# Design review: a minibinder against a DUF4440 domain-containing protein

The target is a DUF4440 domain-containing protein, and the chain shown may be a single domain of it.

Target sequence: MNRKIWILILIINSTFGFTQTENKNLNSQLEEMKNFFLTGDFENYANYTYPKIIEMMGGKSNMIKVTKQGMTKMKNNGFTFTDLNFKNPSEFLKKENELQCTLTQIIVMETPRGKIESEYTLIGISSDEGQNWTFIDTSGKDKETMLKHFPNLHNEIIIKPKKQKLIE

The site spans methionine-rich helices, neighboring strands and loops, mixing nonpolar side chains with lysine and arginine. The 64-residue binder has three helices and meets the site mainly through its N-terminal loop and helices 1 and 2.

Starting binder: KKKKPFFLFPPFGFAFSLAFDEDDDEDDPDEIKEIKKDLRKPLKKVAKESAKDFGEEFLEAFGI

Predicted structure:
Amino acid sequence: MNRKIWILILIINSTFGFTQTENKNLNSQLEEMKNFFLTGDFENYANYTYPKIIEMMGGKSNMIKVTKQGMTKMKNNGFTFTDLNFKNPSEFLKKENELQCTLTQIIVMETPRGKIESEYTLIGISSDEGQNWTFIDTSGKDKETMLKHFPNLHNEIIIKPKKQKLIE
Amino acid sequence: KKKKPFFLFPPFGFAFSLAFDEDDDEDDPDEIKEIKKDLRKPLKKVAKESAKDFGEEFLEAFGI
Repeated sequence: MNRKIWILILIINSTFGFTQTENKNLNSQLEEMKNFFLTGDFENYANYTYPKIIEMMGGKSNMIKVTKQGMTKMKNNGFTFTDLNFKNPSEFLKKENELQCTLTQIIVMETPRGKIESEYTLIGISSDEGQNWTFIDTSGKDKETMLKHFPNLHNEIIIKPKKQKLIE
Repeated sequence: KKKKPFFLFPPFGFAFSLAFDEDDDEDDPDEIKEIKKDLRKPLKKVAKESAKDFGEEFLEAFGI
């Protein structure tokens, strides 16, 4: 009995250990992306942007330029992103050569009228078995819209409605 | 109905959704409604500046 439970625990730990390694890479890369975003390092932030989005923007250099200019314009009007957090990572789904998951992305923006907190679904995608992740911010779009532009998304992906509230 | 911006514009996707998404709850508190209104002007300027760098085809995709 105890030896069979120990073998079962070992098997679960081995599977969970592989999953924990993939979760460790995901969580580390999310933290790096957050820090790049909050410090305005958009050159490195773009390393975490899903490649199709970069292509749609005409390349990484163009995306970085527009992001920097846009952030400056927003800051000059009193809008500053002050926090970015992630919670509730989903199980990993596999479709073709990709691992896919979702997270709840929570972003805080300071405005001249107070702070607003928003929750959006973030999609994480890895094409190398969880070693490197890139992200799609769903930005409140529904599943039908996301599947139209990203037909590679797994049918079981769950996109939650956006939420927003005043804080402070 | 006017075509919504598709553009998942990191890191601005959330900001564009907040400012221009017509599915927003009309029961929002007045302060949130004012924040959304205040946000539209600078985001339109971002979109116009992007047209100078990317061409007007990108702005048509923004729906602005």

All structures here are predicted, and each outcome is calculated from the modelled interface rather than measured. Every candidate is made from and compared with the best binder so far, called the parent sequence. Changes always refer to binder residues.

## 1. D38Y + L43Y

D38Y + L43Y is strongly disfavored by the calculation. In helix 2 of the parent sequence, D38 forms a salt bridge with target R113 and L43 rests against target M74. The tyrosines remove a charge and add bulk at both sites. The candidate cannot be placed reliably on the target, so its contacts are unknown and neither change can be singled out.

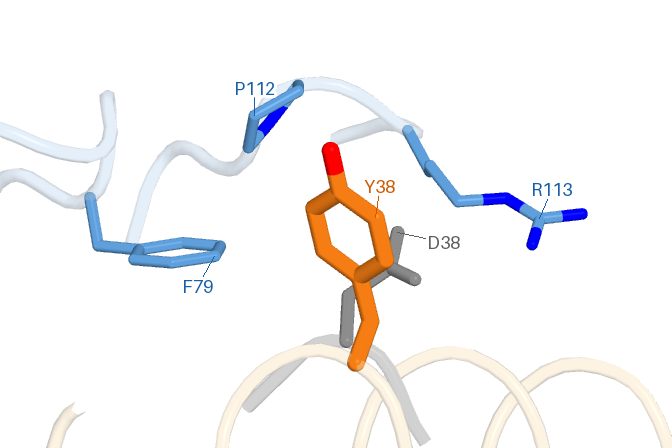
Binder change D38Y near target F79, P112 and R113, with the old side chain gray, the new one orange and target residues blue. Here and below, any dashes link polar atoms that lie close in one sampled model; only those that persist from model to model count as bonds in the text.

## 2. F6S + L39Y

F6S + L39Y comes out behind in the prediction. Binder F6, in the N-terminal loop, lies against target M56, H149 and F150, whereas serine only grazes target K141. In helix 2, L39 touches target F79 and M109, but tyrosine keeps only F79. The binder shifts, and its F12 leaves target M71 and M74. Lost nonpolar packing at either changed site could explain the result.

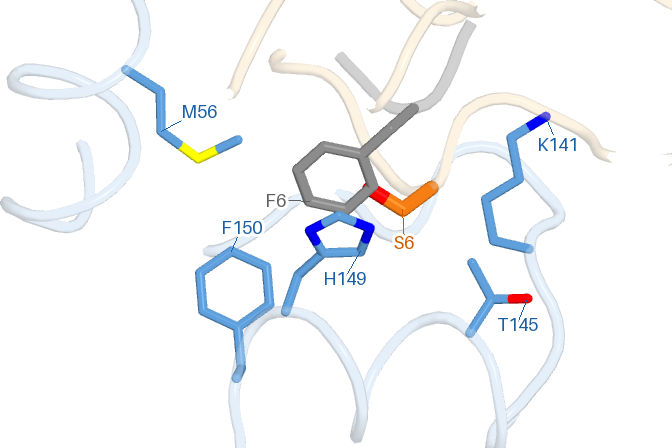
Binder change F6S with target M56, K141, H149 and F150.

## 3. G13S + E34W

The calculation puts G13S + E34W about level with the parent sequence. Binder G13, in helix 1, hydrogen-bonds to target S139 through its backbone, and serine keeps a bond to that partner. In helix 2, W34 still lies against target R113 but cannot form the glutamate's salt bridge. That charge pair appears dispensable in this combination. Neither change is kept.

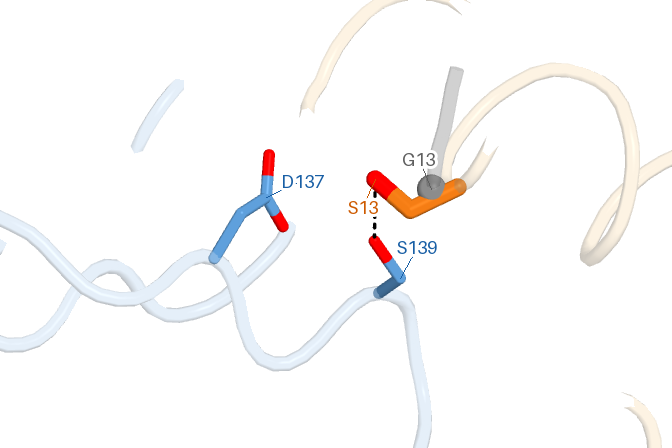
Binder change G13S beside target D137 and S139.

## 4. A15K + D38W

With A15K + D38W, the candidate falls behind in the prediction. Binder A15, in helix 1, sits just within reach of target M74 and F81, while binder D38 pairs with target R113. A long, charged lysine may suit the alanine's nonpolar surroundings poorly. However, no dependable arrangement of the complex emerges, and the tryptophan could also be responsible.

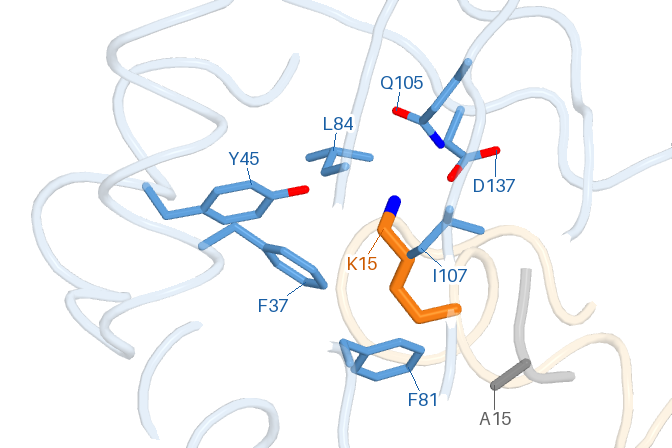
Binder change A15K, laid onto the parent sequence's pose, with target F37, Y45, F81 and I107.

## 5. F6Y + K45R

F6Y + K45R makes little difference to the prediction and is not carried forward. Binder Y6 gives up the packing on target M56, H149 and F150, while neighboring binder F7 picks up H149. In helix 2, K45 lies against target K73, and arginine leaves two positive charges close together. The loop can apparently spare the F6 contacts, which casts some suspicion on L39Y in candidate 2.

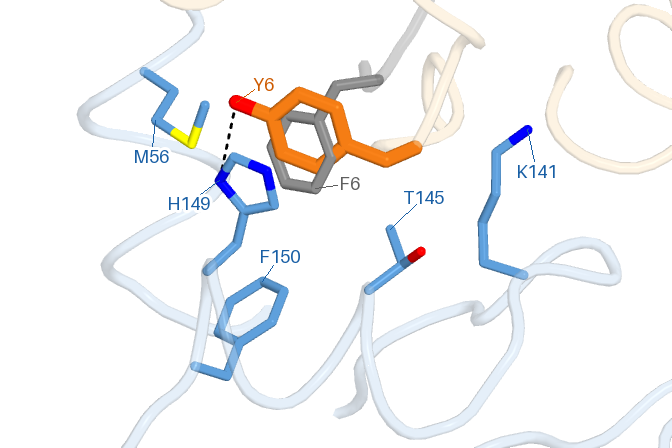
Binder change F6Y with target M56, K141, H149 and F150.

## 6. L18I + E31D

L18I + E31D is neither favored nor disfavored by the calculation. Binder L18, in helix 1, contacts target I116 and Q164, but isoleucine finds no consistent partner. The shorter D31 in helix 2 still reaches target L166. New contacts elsewhere, including a hydrogen bond from binder K36 to target Q164, may offset the loss. The starting binder remains the parent sequence.

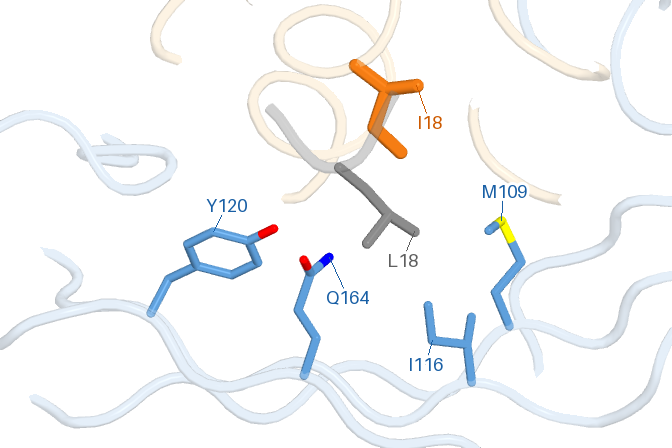
Binder change L18I among target M109, I116, Y120 and Q164.

## 7. F9N + F54L

F9N + F54L comes out ahead in the prediction and becomes the parent sequence. Binder F9, just before helix 1, packs against target M57 and V66. Asparagine retains M57, adds target M63 and hydrogen-bonds to target T67. In helix 2, position 54 trades target N62 for M57 and V66.

The changes may be complementary, with leucine covering the nonpolar surface that F9 occupied while asparagine satisfies a threonine hydroxyl. Their separate effects are untested. The loop also adjusts: binder P5 exchanges its backbone hydrogen bond to target K141 for packing on K141, T145 and H149.

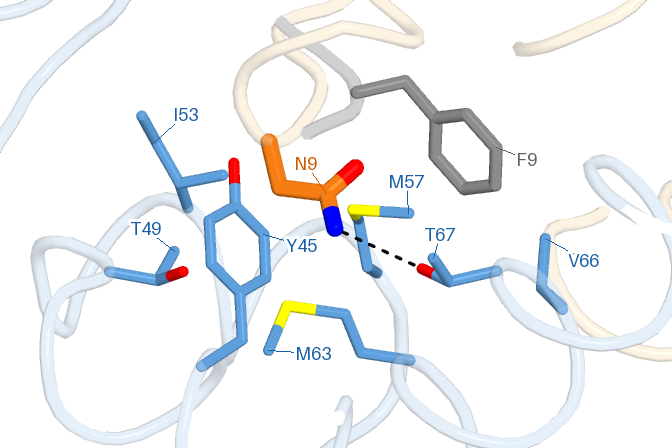
Binder change F9N with target M57, M63, V66 and T67.

## 8. F14I + L43R

The prediction puts F14I + L43R far behind. Binder F14, in helix 1, sits among target strand residues including F81, I107 and Y120. The candidate binds in a shifted pose, with I14 against target F37, Y45, L84 and Q105 instead. Binder R43 loses the leucine's contact with target M74 and finds no lasting replacement, and the P5 packing disappears too. Both a reshaped side chain at 14 and a charge facing methionine could disturb the fit.

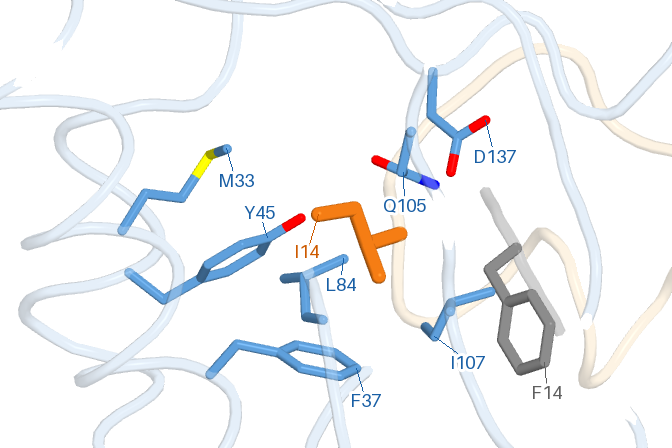
Binder change F14I, with the old binder laid onto the new pose, near target F37, Y45, L84 and Q105.

## 9. P42V + L43M

The calculation favors P42V + L43M, and both changes are carried forward. In helix 2, V42 keeps the proline's contacts with target N77 and F79 and adds target M74, which M43 touches just as leucine does. Replacing proline restores a backbone NH and may steady the helix. Methionine is flexible and nonpolar, so it plausibly suits this patch better than tyrosine or arginine, though the gain belongs to the pair.

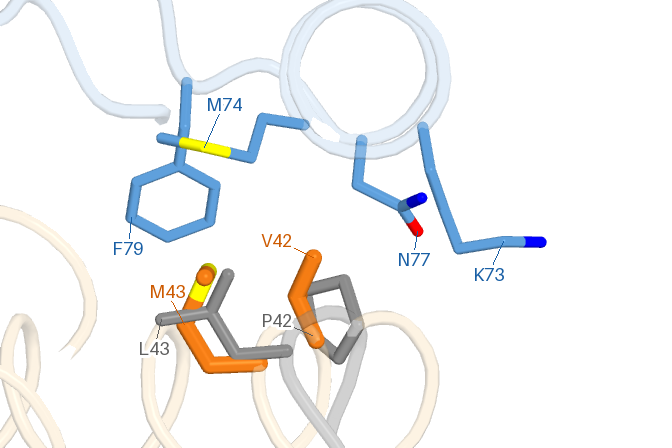
Binder changes P42V + L43M against target K73, M74, N77 and F79.

## 10. F14H + D38F

F14H + D38F finishes about even in the prediction, leaving the parent sequence unchanged. Binder H14 keeps a ring against target I107 and Y120, loses target F81 and S118, and hydrogen-bonds to target Q105 and D137. Binder F38 replaces the salt bridge to target R113 with packing on target F79 and P112, and binder E34 loses its bridge too.

The new contacts may compensate for the old. Since an aromatic residue at 38 is tolerated here, L43Y and A15K become likelier explanations for candidates 1 and 4, although the rings and backgrounds differ.

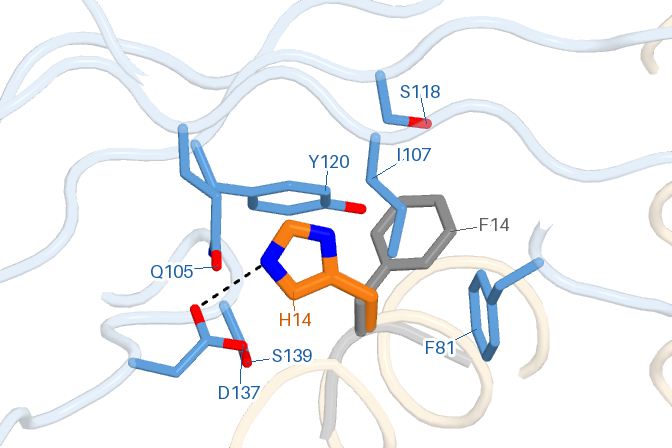
Binder change F14H among target F81, Q105, I107, Y120 and D137.

## 11. D28E + I35V

D28E + I35V leaves the prediction essentially unchanged and is not kept. Either acid at binder loop position 28 only brushes target Q164. In helix 2, valine reaches target T111 and R113 as isoleucine does, suggesting that the extra carbon adds little.

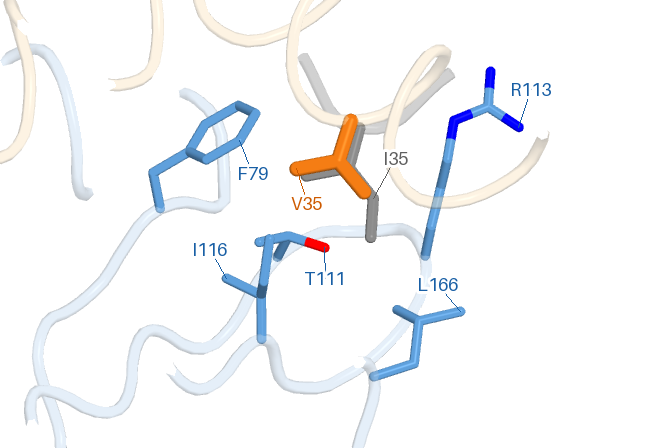
Binder change I35V near target F79, T111, R113 and I116.

## 12. F12L + F62Y

F12L + F62Y is favored by the calculation and becomes the parent sequence. In helix 1, L12 keeps the phenylalanine's contacts with target V66 and M71 and exchanges target G70 for T67. In helix 3, F62 has no regular target partner, and tyrosine only skims target K141.

Elsewhere, binder F7 gains target I53, binder P11 gains target T67, and the hydrogen bond from binder S17 moves from the backbone of target S139 to that of G140. Leucine may let helix 1 seat better, although a contribution from Y62 cannot be excluded.

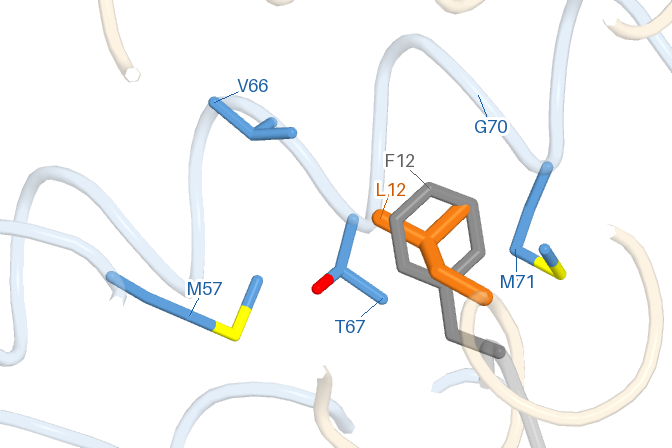
Binder change F12L against target V66, T67, G70 and M71.

## 13. L12H + V46T

L12H + V46T comes out behind in the prediction. Binder H12 hydrogen-bonds to the backbone of target V66 but loses target M71. In helix 2, V46 packs against target G70 and K73, which threonine hardly touches. Both changes put polar groups where hydrocarbon met the target helix, and the new hydrogen bond apparently does not repay the lost packing.

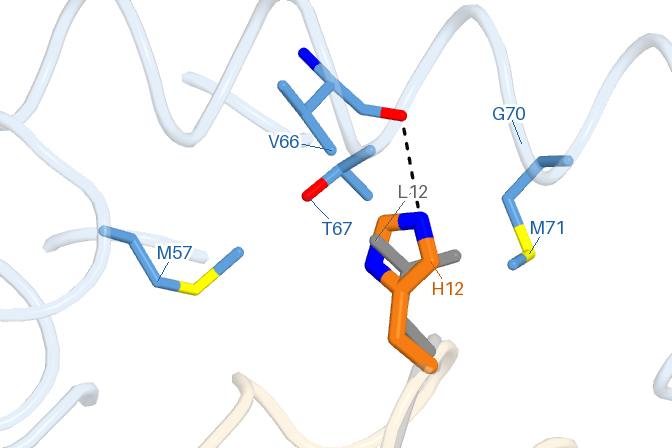
Binder change L12H against target V66, T67, G70 and M71.

## 14. L12F + L54M

The calculation disfavors L12F + L54M. Binder F12 gains target M57 and G70 but loses T67, while M54 retains the leucine's partners, target M57 and V66. Binder F7 leaves target I53, binder G13 loses its hydrogen bond, and binder S17 returns to the backbone of target S139. This partial reversal of candidate 12 supports a preference for leucine at 12, though L54M may share the cost.

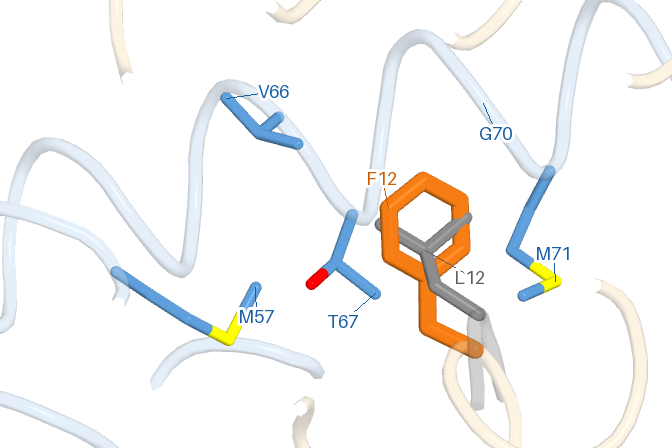
Binder change L12F with target M57, V66, T67, G70 and M71.

## 15. L8S + K36R

L8S + K36R trails the parent sequence in the prediction. Binder loop residue 8 still touches target M57 as serine. In helix 2, R36 keeps the hydrogen bond to target Q164 and avoids the lysine's close approach to target K162. These local contacts do not readily explain the outcome. Serine offers less nonpolar surface, and binder L18 and L39 both lose target M109, either of which may matter.

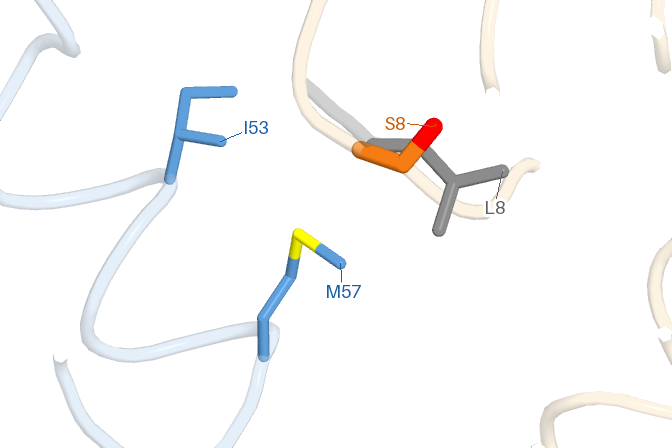
Binder change L8S beside target I53 and M57.

## 16. F7V + D53F

F7V + D53F is disfavored by the calculation. In the parent sequence, loop residue F7 lies among target I53, M56, K141, M146, H149 and F150, and the smaller valine loses both methionines. In helix 2, F53 retains packing on target K65 and V66 but forfeits the aspartate's salt bridge to K65. An underfilled nonpolar pocket, the missing charge pair or both may account for the decline.

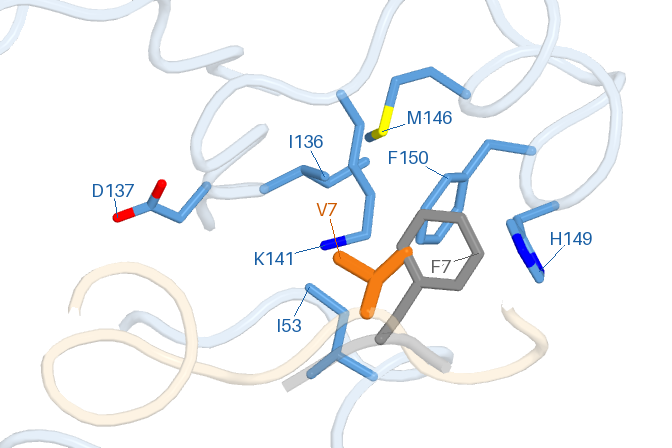
Binder change F7V among target I53, K141, M146, H149 and F150.

## The best design and what the target favors

Candidate 12 is the best overall and comes out far ahead of the starting binder, with a confidently predicted interface. It carries F9N + F12L + P42V + L43M + F54L + F62Y.

Final binder: KKKKPFFLNPPLGFAFSLAFDEDDDEDDPDEIKEIKKDLRKVMKKVAKESAKDLGEEFLEAYGI

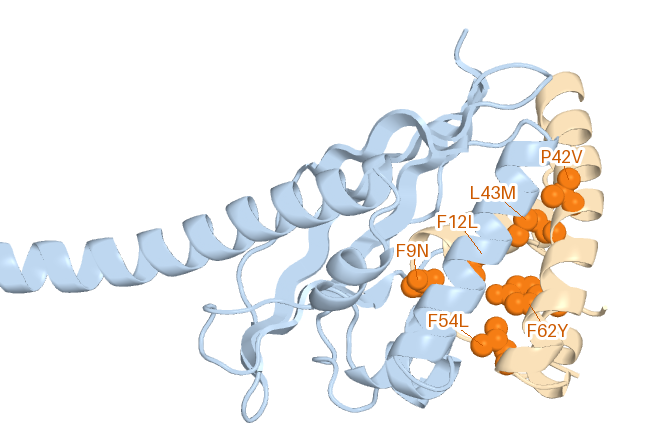
The whole final complex, with the target pale blue, the binder pale orange and side chains that differ from the start as orange spheres.

The predictions favor broad nonpolar coverage with well-placed polar partners, though paired changes make each positional preference an inference. In the binder's N-terminal loop and helix 1, this means a large ring at 7, leucine at 8 and 12, and asparagine at 9 to hydrogen-bond with target T67. Position 14 appears to suit a ring against target I107 and Y120, with histidine a possible alternative to phenylalanine. Binder P10, P11, S17 and I32 also sit in the interface but are never varied.

Along helix 2, the favored design uses nonaromatic, nonpolar side chains: L39 on target F79 and M109, V42 and M43 on target M74, V46 on target G70 and K73, and L54 on target M57 and V66. An acid at binder position 53, opposite target K65, seems worth retaining, whereas the salt bridges to target R113 appear replaceable.

The predictions go against candidates that shrink binder position 7, make 8, 12 or 46 polar, place a positive charge at 15 or 43, put isoleucine at 14, or introduce tyrosine at 39 or 43. Fit appears to count for more than bulk, since the favored design replaces phenylalanine with a smaller side chain at 9, 12 and 54.